Our target is a bacterial protein containing a nucleotidyltransferase domain. The site on it combines a largely hydrophobic helical surface with neighbouring strands and loops, bordered by polar and charged side chains.

Here is the target sequence: MDKLKRAIECIKKYNPEKIILFSSYACGEIDEYSNMNFVVIKRTDKRFLERLIEVVKFIDNDLGHVNIFVYTPEEFEDMIKTANPFILQALKEGKVVYELEKENQNTVK

And here is the 78-residue minibinder we started from: MSEALKILWALIFALKFMAKFGLHSEDDVKEAIKKLKKLMKEIDDEEEKEEVKKELRKLVELFKKNGPDPAEFEALFQ

Predicted structure:
Amino acid sequence: MDKLKRAIECIKKYNPEKIILFSSYACGEIDEYSNMNFVVIKRTDKRFLERLIEVVKFIDNDLGHVNIFVYTPEEFEDMIKTANPFILQALKEGKVVYELEKENQNTVK
Amino acid sequence: MSEALKILWALIFALKFMAKFGLHSEDDVKEAIKKLKKLMKEIDDEEEKEEVKKELRKLVELFKKNGPDPAEFEALFQ
């Protein structure tokens, strides 16, 4: 079974706007337990840690450790604008693996 | 793995990330510690508790450099 596709399908149950997969190299080797790292763009009013707790509940128990970092579209844009090194590296070395098609996102890199 | 244990490990990994990249406020870190304290009480298995405490010690080391008060984490070891 392809663990990546299963993880993406689990995260899609959270109804995000976008899912970006990035390598463990971009994480700087801080997490030898994780096979997969995701930035998830989700429009929500929840606080950062509540988003994490919500999305983790959708992850199947046998997928192992999956790192998920949930940002709103506004937070994501602000992190890019301020040259946040984590987000810039995730965009540079990562891959958009899921995206909702919306007119407001007609310039997706 | 129980739902509580899944959330607990997710919080541990998130805290490692916050420590490394300085991505979130001290309030977010304190909130994570508070949730960890609650979840630790739900773990009945002493071997699982020791595994978690081992990773929490690593977190204390990460936060000594640029984090909130590491004493907040030390309470989790009781």

Nothing was measured in the lab; both structures and binding effects were computed predictions.

In the starting model, the binder's first helix made most of the contacts, running from target N61 past V56 and L52 to F69 and F86. Its second helix met target R47, L49 and I53. A script chose the swaps, making each candidate from the current lead, the best design up to that point.

We began with A10R/F13N/F17M, all in the first helix. Binder A10 had rested on target L52 and V56, binder F13 on target D31, Y33, H65 and N67, and binder F17 on target C27, I30, F69 and F86. For this variant, predicted affinity fell far below that of the start. No reliable bound arrangement emerged. Forcing arginine against a hydrophobic patch while removing two rings may have been too much, but the effects could not be separated.

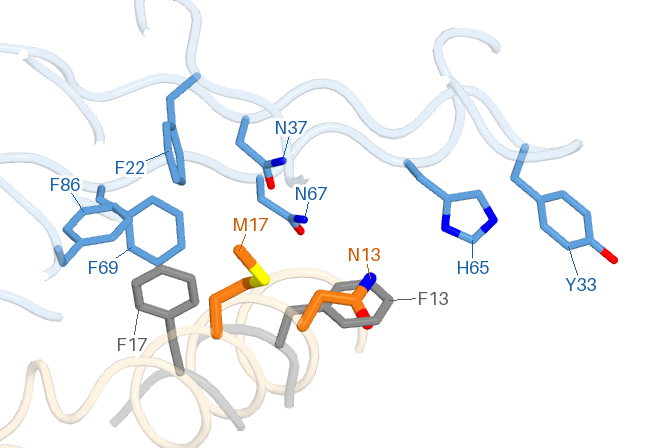
F17M and F13N near target Y33, H65, F69 and F86, with old side chains gray, new ones orange and target residues blue. Here and below, any dashes link polar atoms that lie close in one sampled model; a bond that most other predictions lack is treated as absent in the text.

Next came K6L/M18T. Binder K6 had hydrogen-bonded to target N61 and the I59 backbone, while binder M18 touched target F48. Introducing the pair left predicted binding about intact, and we kept the start. The leucine leaned on target N61, and the threonine found no lasting partner. New contacts, including binder A14 and D28 against target F48, may have compensated.

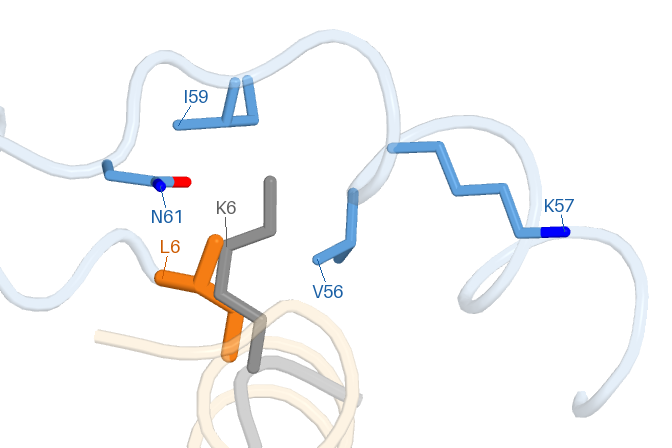
K6L beside target V56, K57, I59 and N61.

A10I/L11V/E55I changed the alanine facing target L52 and V56, a leucine grazing target L49 and L52, and a third-helix glutamate hydrogen-bonded to target Y33. Relative to the current lead, modelled binding deteriorated. Binder I10 kept the alanine's partners and V11 met target L49, but the bond to target Y33 vanished. That loss, or extra bulk at position 10, could have been the cost.

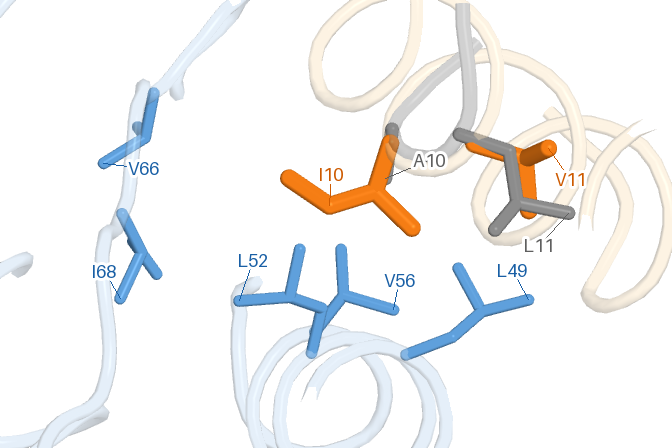
A10I and L11V with target L49, L52 and V56.

In F21M/E31D/E55K, the original phenylalanine had touched target F86. Binder E31 had paired with target R47, lying against L49 and near the like-charged E50, and binder E55 had engaged target Y33. Computed affinity fell. The methionine met target C27 instead, the aspartate made no salt bridge, and the lysine touched target Y33 without a hydrogen bond. Losing those polar links plausibly contributed.

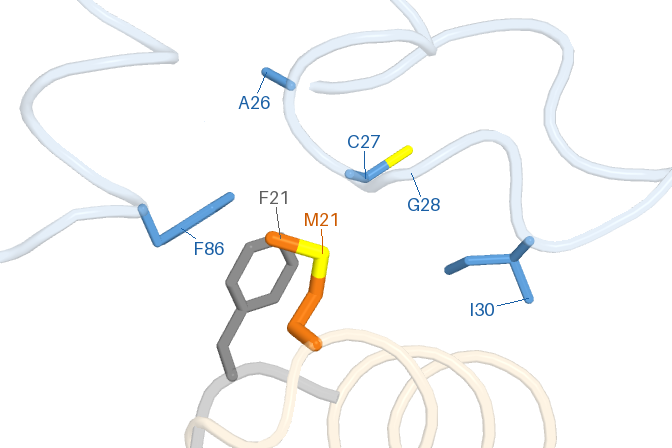
F21M among target C27, I30 and F86.

Then we had L11I/L23M. Binder L11 had only brushed target L49 and L52, while binder L23, in the loop after the first helix, sat against target F86. Introducing these swaps raised predicted binding, and this became the current lead. The isoleucine settled on target L49, and the methionine retained target F86. Elsewhere, binder K6 gained target V56 and binder F21 gained target C27. Both swaps changed shape while staying hydrophobic, suggesting a closer fit, though neither was tested alone.

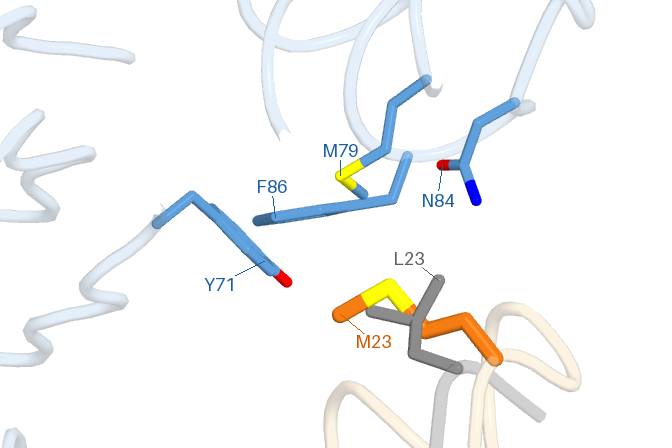
L23M with target Y71, M79, N84 and F86.

K6D/F13Q replaced the lysine that hydrogen-bonded to target N61 and the V56 and I59 backbones, along with the ring lying on target H65 and N67. Against the current lead, computed binding deteriorated. Both new residues hardly reached the target, and binder M1 lost its backbone bond to target N61. Aspartate is short and cannot donate hydrogen bonds to backbone carbonyls, which may have mattered.

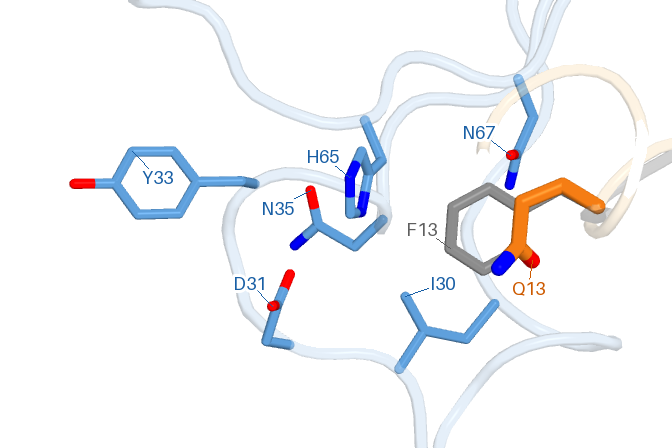
F13Q near target I30, Y33, H65 and N67.

Consider K16R/E31M/K35A. Binder K16 had touched target I30, binder E31 had bridged to target R47, and binder K35 had lain across target L49 and I53. Predicted affinity stayed roughly level, so the swaps were not kept. The arginine formed a salt bridge with target D31, the methionine rested against target R47, and the alanine only skimmed target L49. One ion pair perhaps made up for another.

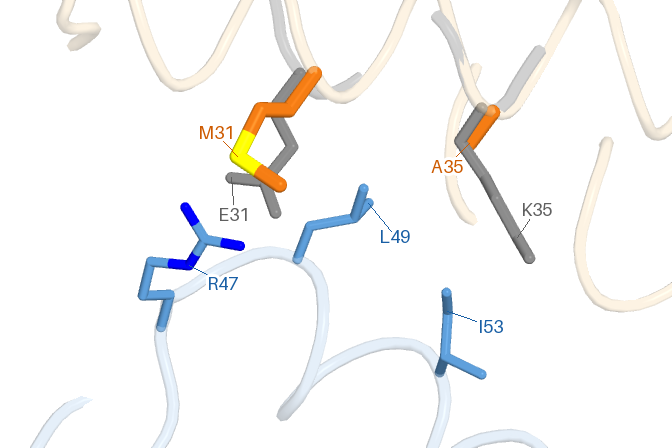
E31M and K35A facing target R47, L49 and I53.

W9A/I11V/F21I altered a tryptophan on target H65, an isoleucine on target L49, and a phenylalanine on target C27 and F86. Introducing them sharply lowered modelled binding. The alanine scarcely reached target H65, although the valine touched target L49 and I53 and the new isoleucine kept target F86. Other contacts with target K57, F22 and F48 disappeared, so shrinking three side chains together may have unsettled the whole helix.

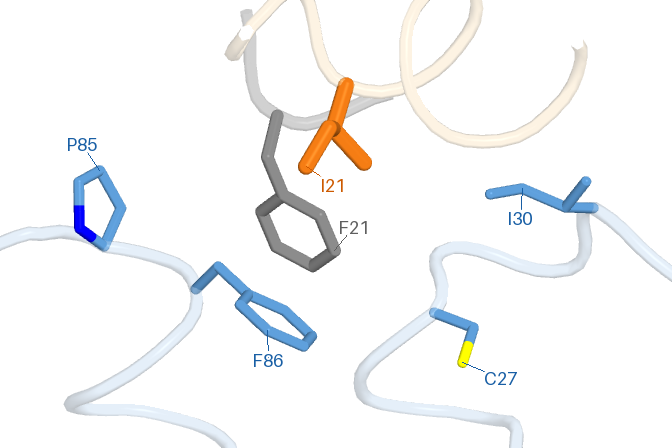
F21I beside target C27, I30, P85 and F86.

With F13I/E31I, isoleucines replaced the ring on target H65 and N67 and the glutamate paired with target R47. Relative to the current lead, predicted binding weakened. The new residues still touched those partners, but the salt bridge was gone and binder F21 lost target C27. Since an earlier candidate had tolerated losing that bridge, the difference may have been the lack of a compensating ion pair.

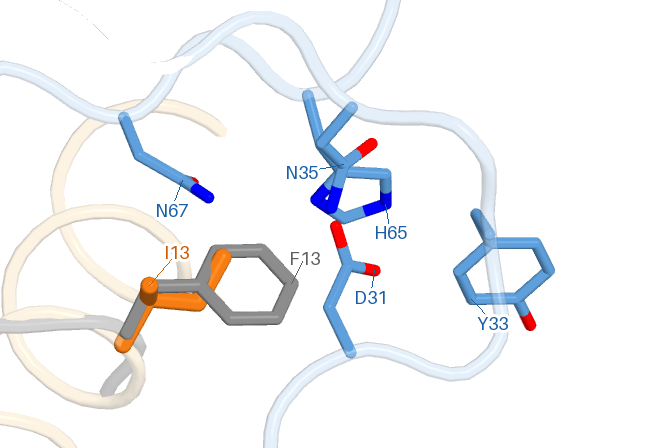
F13I with target D31, Y33, H65 and N67.

In L8V/W9L/E31D, binder L8 had no stable partner, binder W9 lay on target H65, and binder E31 engaged target R47 and L49. For this variant, computed affinity stayed about level, and the current lead stood. The valine remained out of contact, the leucine grazed target H65, and the aspartate preserved the salt bridge. Apparently the tryptophan was dispensable here, and a shorter acid could suffice.

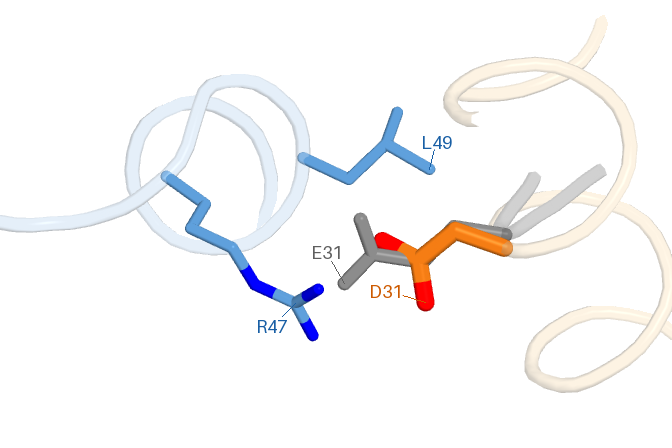
E31D alongside target R47 and L49.

That brought us to A14V/F21A/D28L. Binder A14 had scarcely reached target L52 and F69, binder F21 had covered target C27 and F86, and binder D28, in the second helix, had paired with target R47. Introducing the trio raised predicted binding, and all three were carried forward. The valine nestled against target L52 and F69, the leucine met target F48, and the alanine made no lasting contact. Better filling of this hydrophobic patch probably outweighed losing a ring and a salt bridge, though no single swap could be credited.

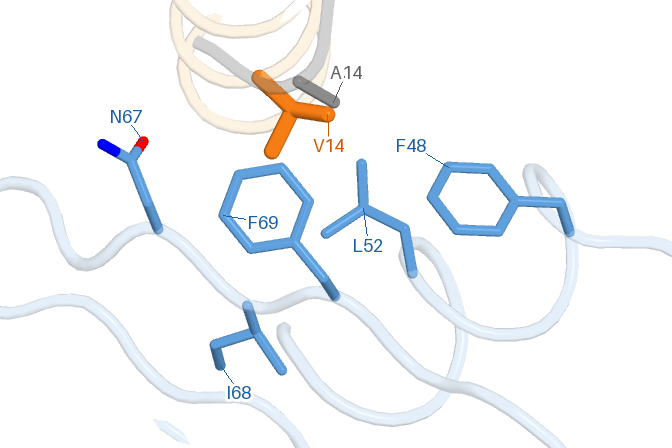
A14V among target F48, L52, N67, I68 and F69.

M1Q/F13N/M23Q put amides at three sites. Binder M1 had bonded through its backbone to target N61, binder F13 had touched target H65, and binder M23 had lain on target F69 and F86. Modelled binding was essentially unchanged, and the current lead stayed. Binder Q1 only brushed target N61, but binder N13 hydrogen-bonded to target H65, and binder Q23 to target N84 while still touching F86. Polar contacts seemed able to stand in for hydrophobic ones here.

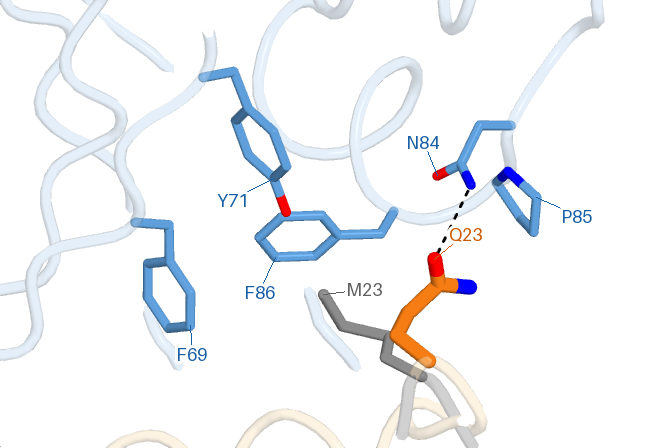
M23Q near target F69, Y71, N84 and F86.

For K6R/Q78N, the lysine had lain along target V56 and K57 and bonded to I59 and N61, while the binder's terminal glutamine had no regular partner. Predicted affinity fell. The arginine hydrogen-bonded to target N61 and the V56 and I59 backbones, and the asparagine stayed uninvolved. These contacts did not clearly explain the decline.

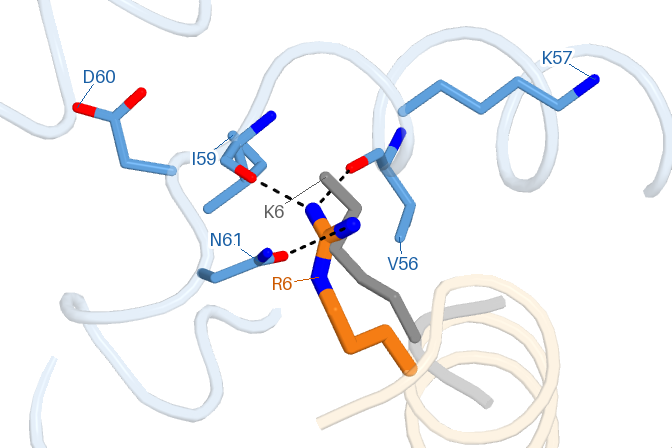
K6R with target V56, K57, I59 and N61.

E3M/I7Y/F13Y changed first-helix residues that had touched target K57, I53 and H65, respectively. Introducing them left computed binding much as it was, and they were not adopted. The methionine kept target K57, binder Y7 spread over target I53, V56 and K57, and binder Y13 reached target Y33 and H65. Binder M1 lost its bond to target N61, possibly offsetting the broader coverage.

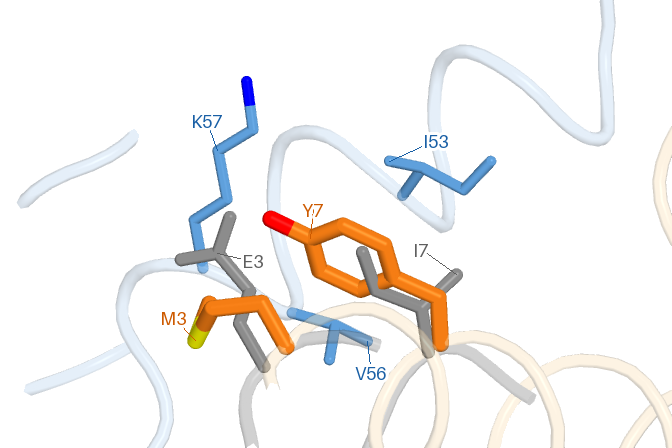
I7Y and E3M against target I53, V56 and K57.

In I11V/V14N/L28E, the outgoing isoleucine had contacted target L49, the valine target L52 and F69, and the leucine target F48. Relative to the current lead, predicted binding deteriorated. Binder V11 and E28 made only glancing contacts. Binder N14 sat among target F48, L52 and F69 and hydrogen-bonded to the target's I68 backbone. That bond may not have repaid the cost of stripping water from an amide in such oily surroundings.

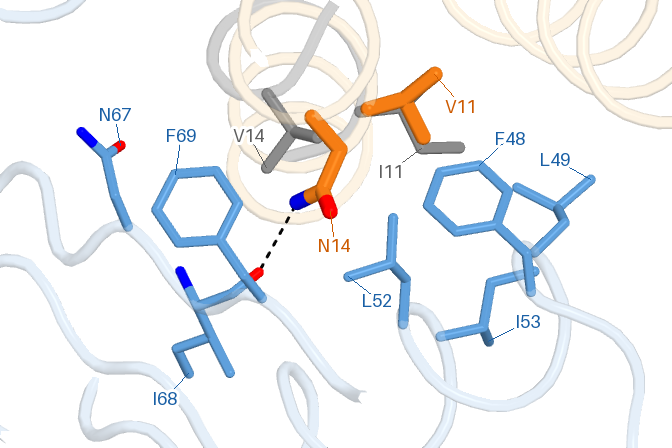
V14N and I11V with target F48, L49, L52, I68 and F69.

Now take F17I/S25D/E31D. Binder F17 had rested on target F22, F69 and F86, binder S25 sat in a loop without a steady partner, and binder E31 paired with target R47 while lying near E50. For this variant, predicted affinity rose, making it the current lead. The isoleucine fitted against target C27, N67 and F69, and binder D25 stayed out of contact. Binder D31 kept the salt bridge without the close approach to target E50. Binder V14 also gained target F48, and binder M18 gained target F69. Repacking and reduced repulsion may both have helped, although E31D had also appeared in candidates that did not improve.

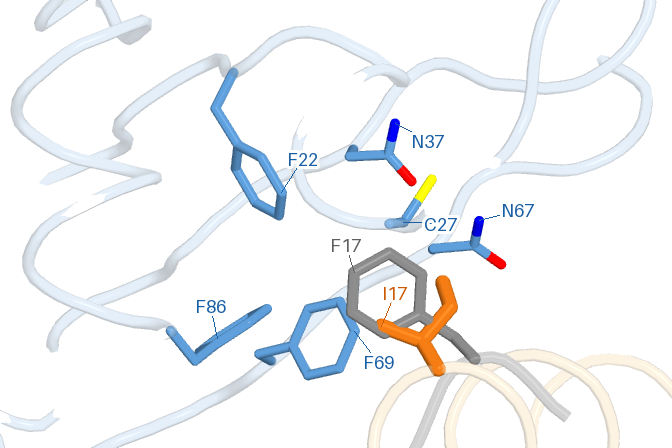
F17I among target F22, C27, N67, F69 and F86.

That candidate was the best overall, carrying L11I/A14V/F17I/F21A/L23M/S25D/D28L/E31D. It was predicted to bind far better than the start, with a confidently modelled interface.

Here is its sequence: MSEALKILWAIIFVLKIMAKAGMHDEDLVKDAIKKLKKLMKEIDDEEEKEEVKKELRKLVELFKKNGPDPAEFEALFQ

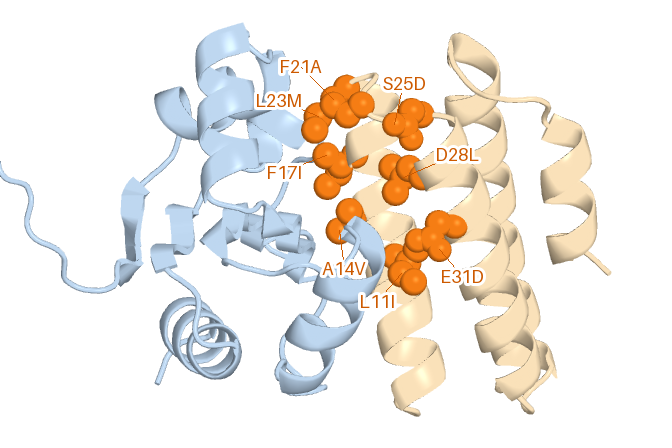
The final complex, with the target pale blue, the binder pale orange and side chains that differ from the start as orange spheres.

So what did this target want? The predictions favored medium-sized hydrophobic side chains along the binder's first helix, with V14, I17 and M18 gathered around target F69, and I7, A10 and I11 covering target I53 and V56. They also favored binder M23 on target F86 and binder L28 by target F48 and L49. Around that core, the preferred design used polar partners: binder K6 for the target loop at I59 and N61, binder D31 for target R47, and binder K20 and K35 for target E29 and E50. Binder position 13 could take an aromatic ring or a hydrogen-bonding asparagine, and position 21 needed no ring once positions 14 and 28 had changed.

As for what to avoid in the binder, the predictions went against candidates with bulk at position 10, valine at 11, aspartate or arginine at 6, replacements for E55, or polar residues at 14 and 28 together. Because every swap came with others, those warnings remained inferences. Overall, the predictions favored a snug hydrophobic centre with well-matched hydrogen bonds and charges at its edges.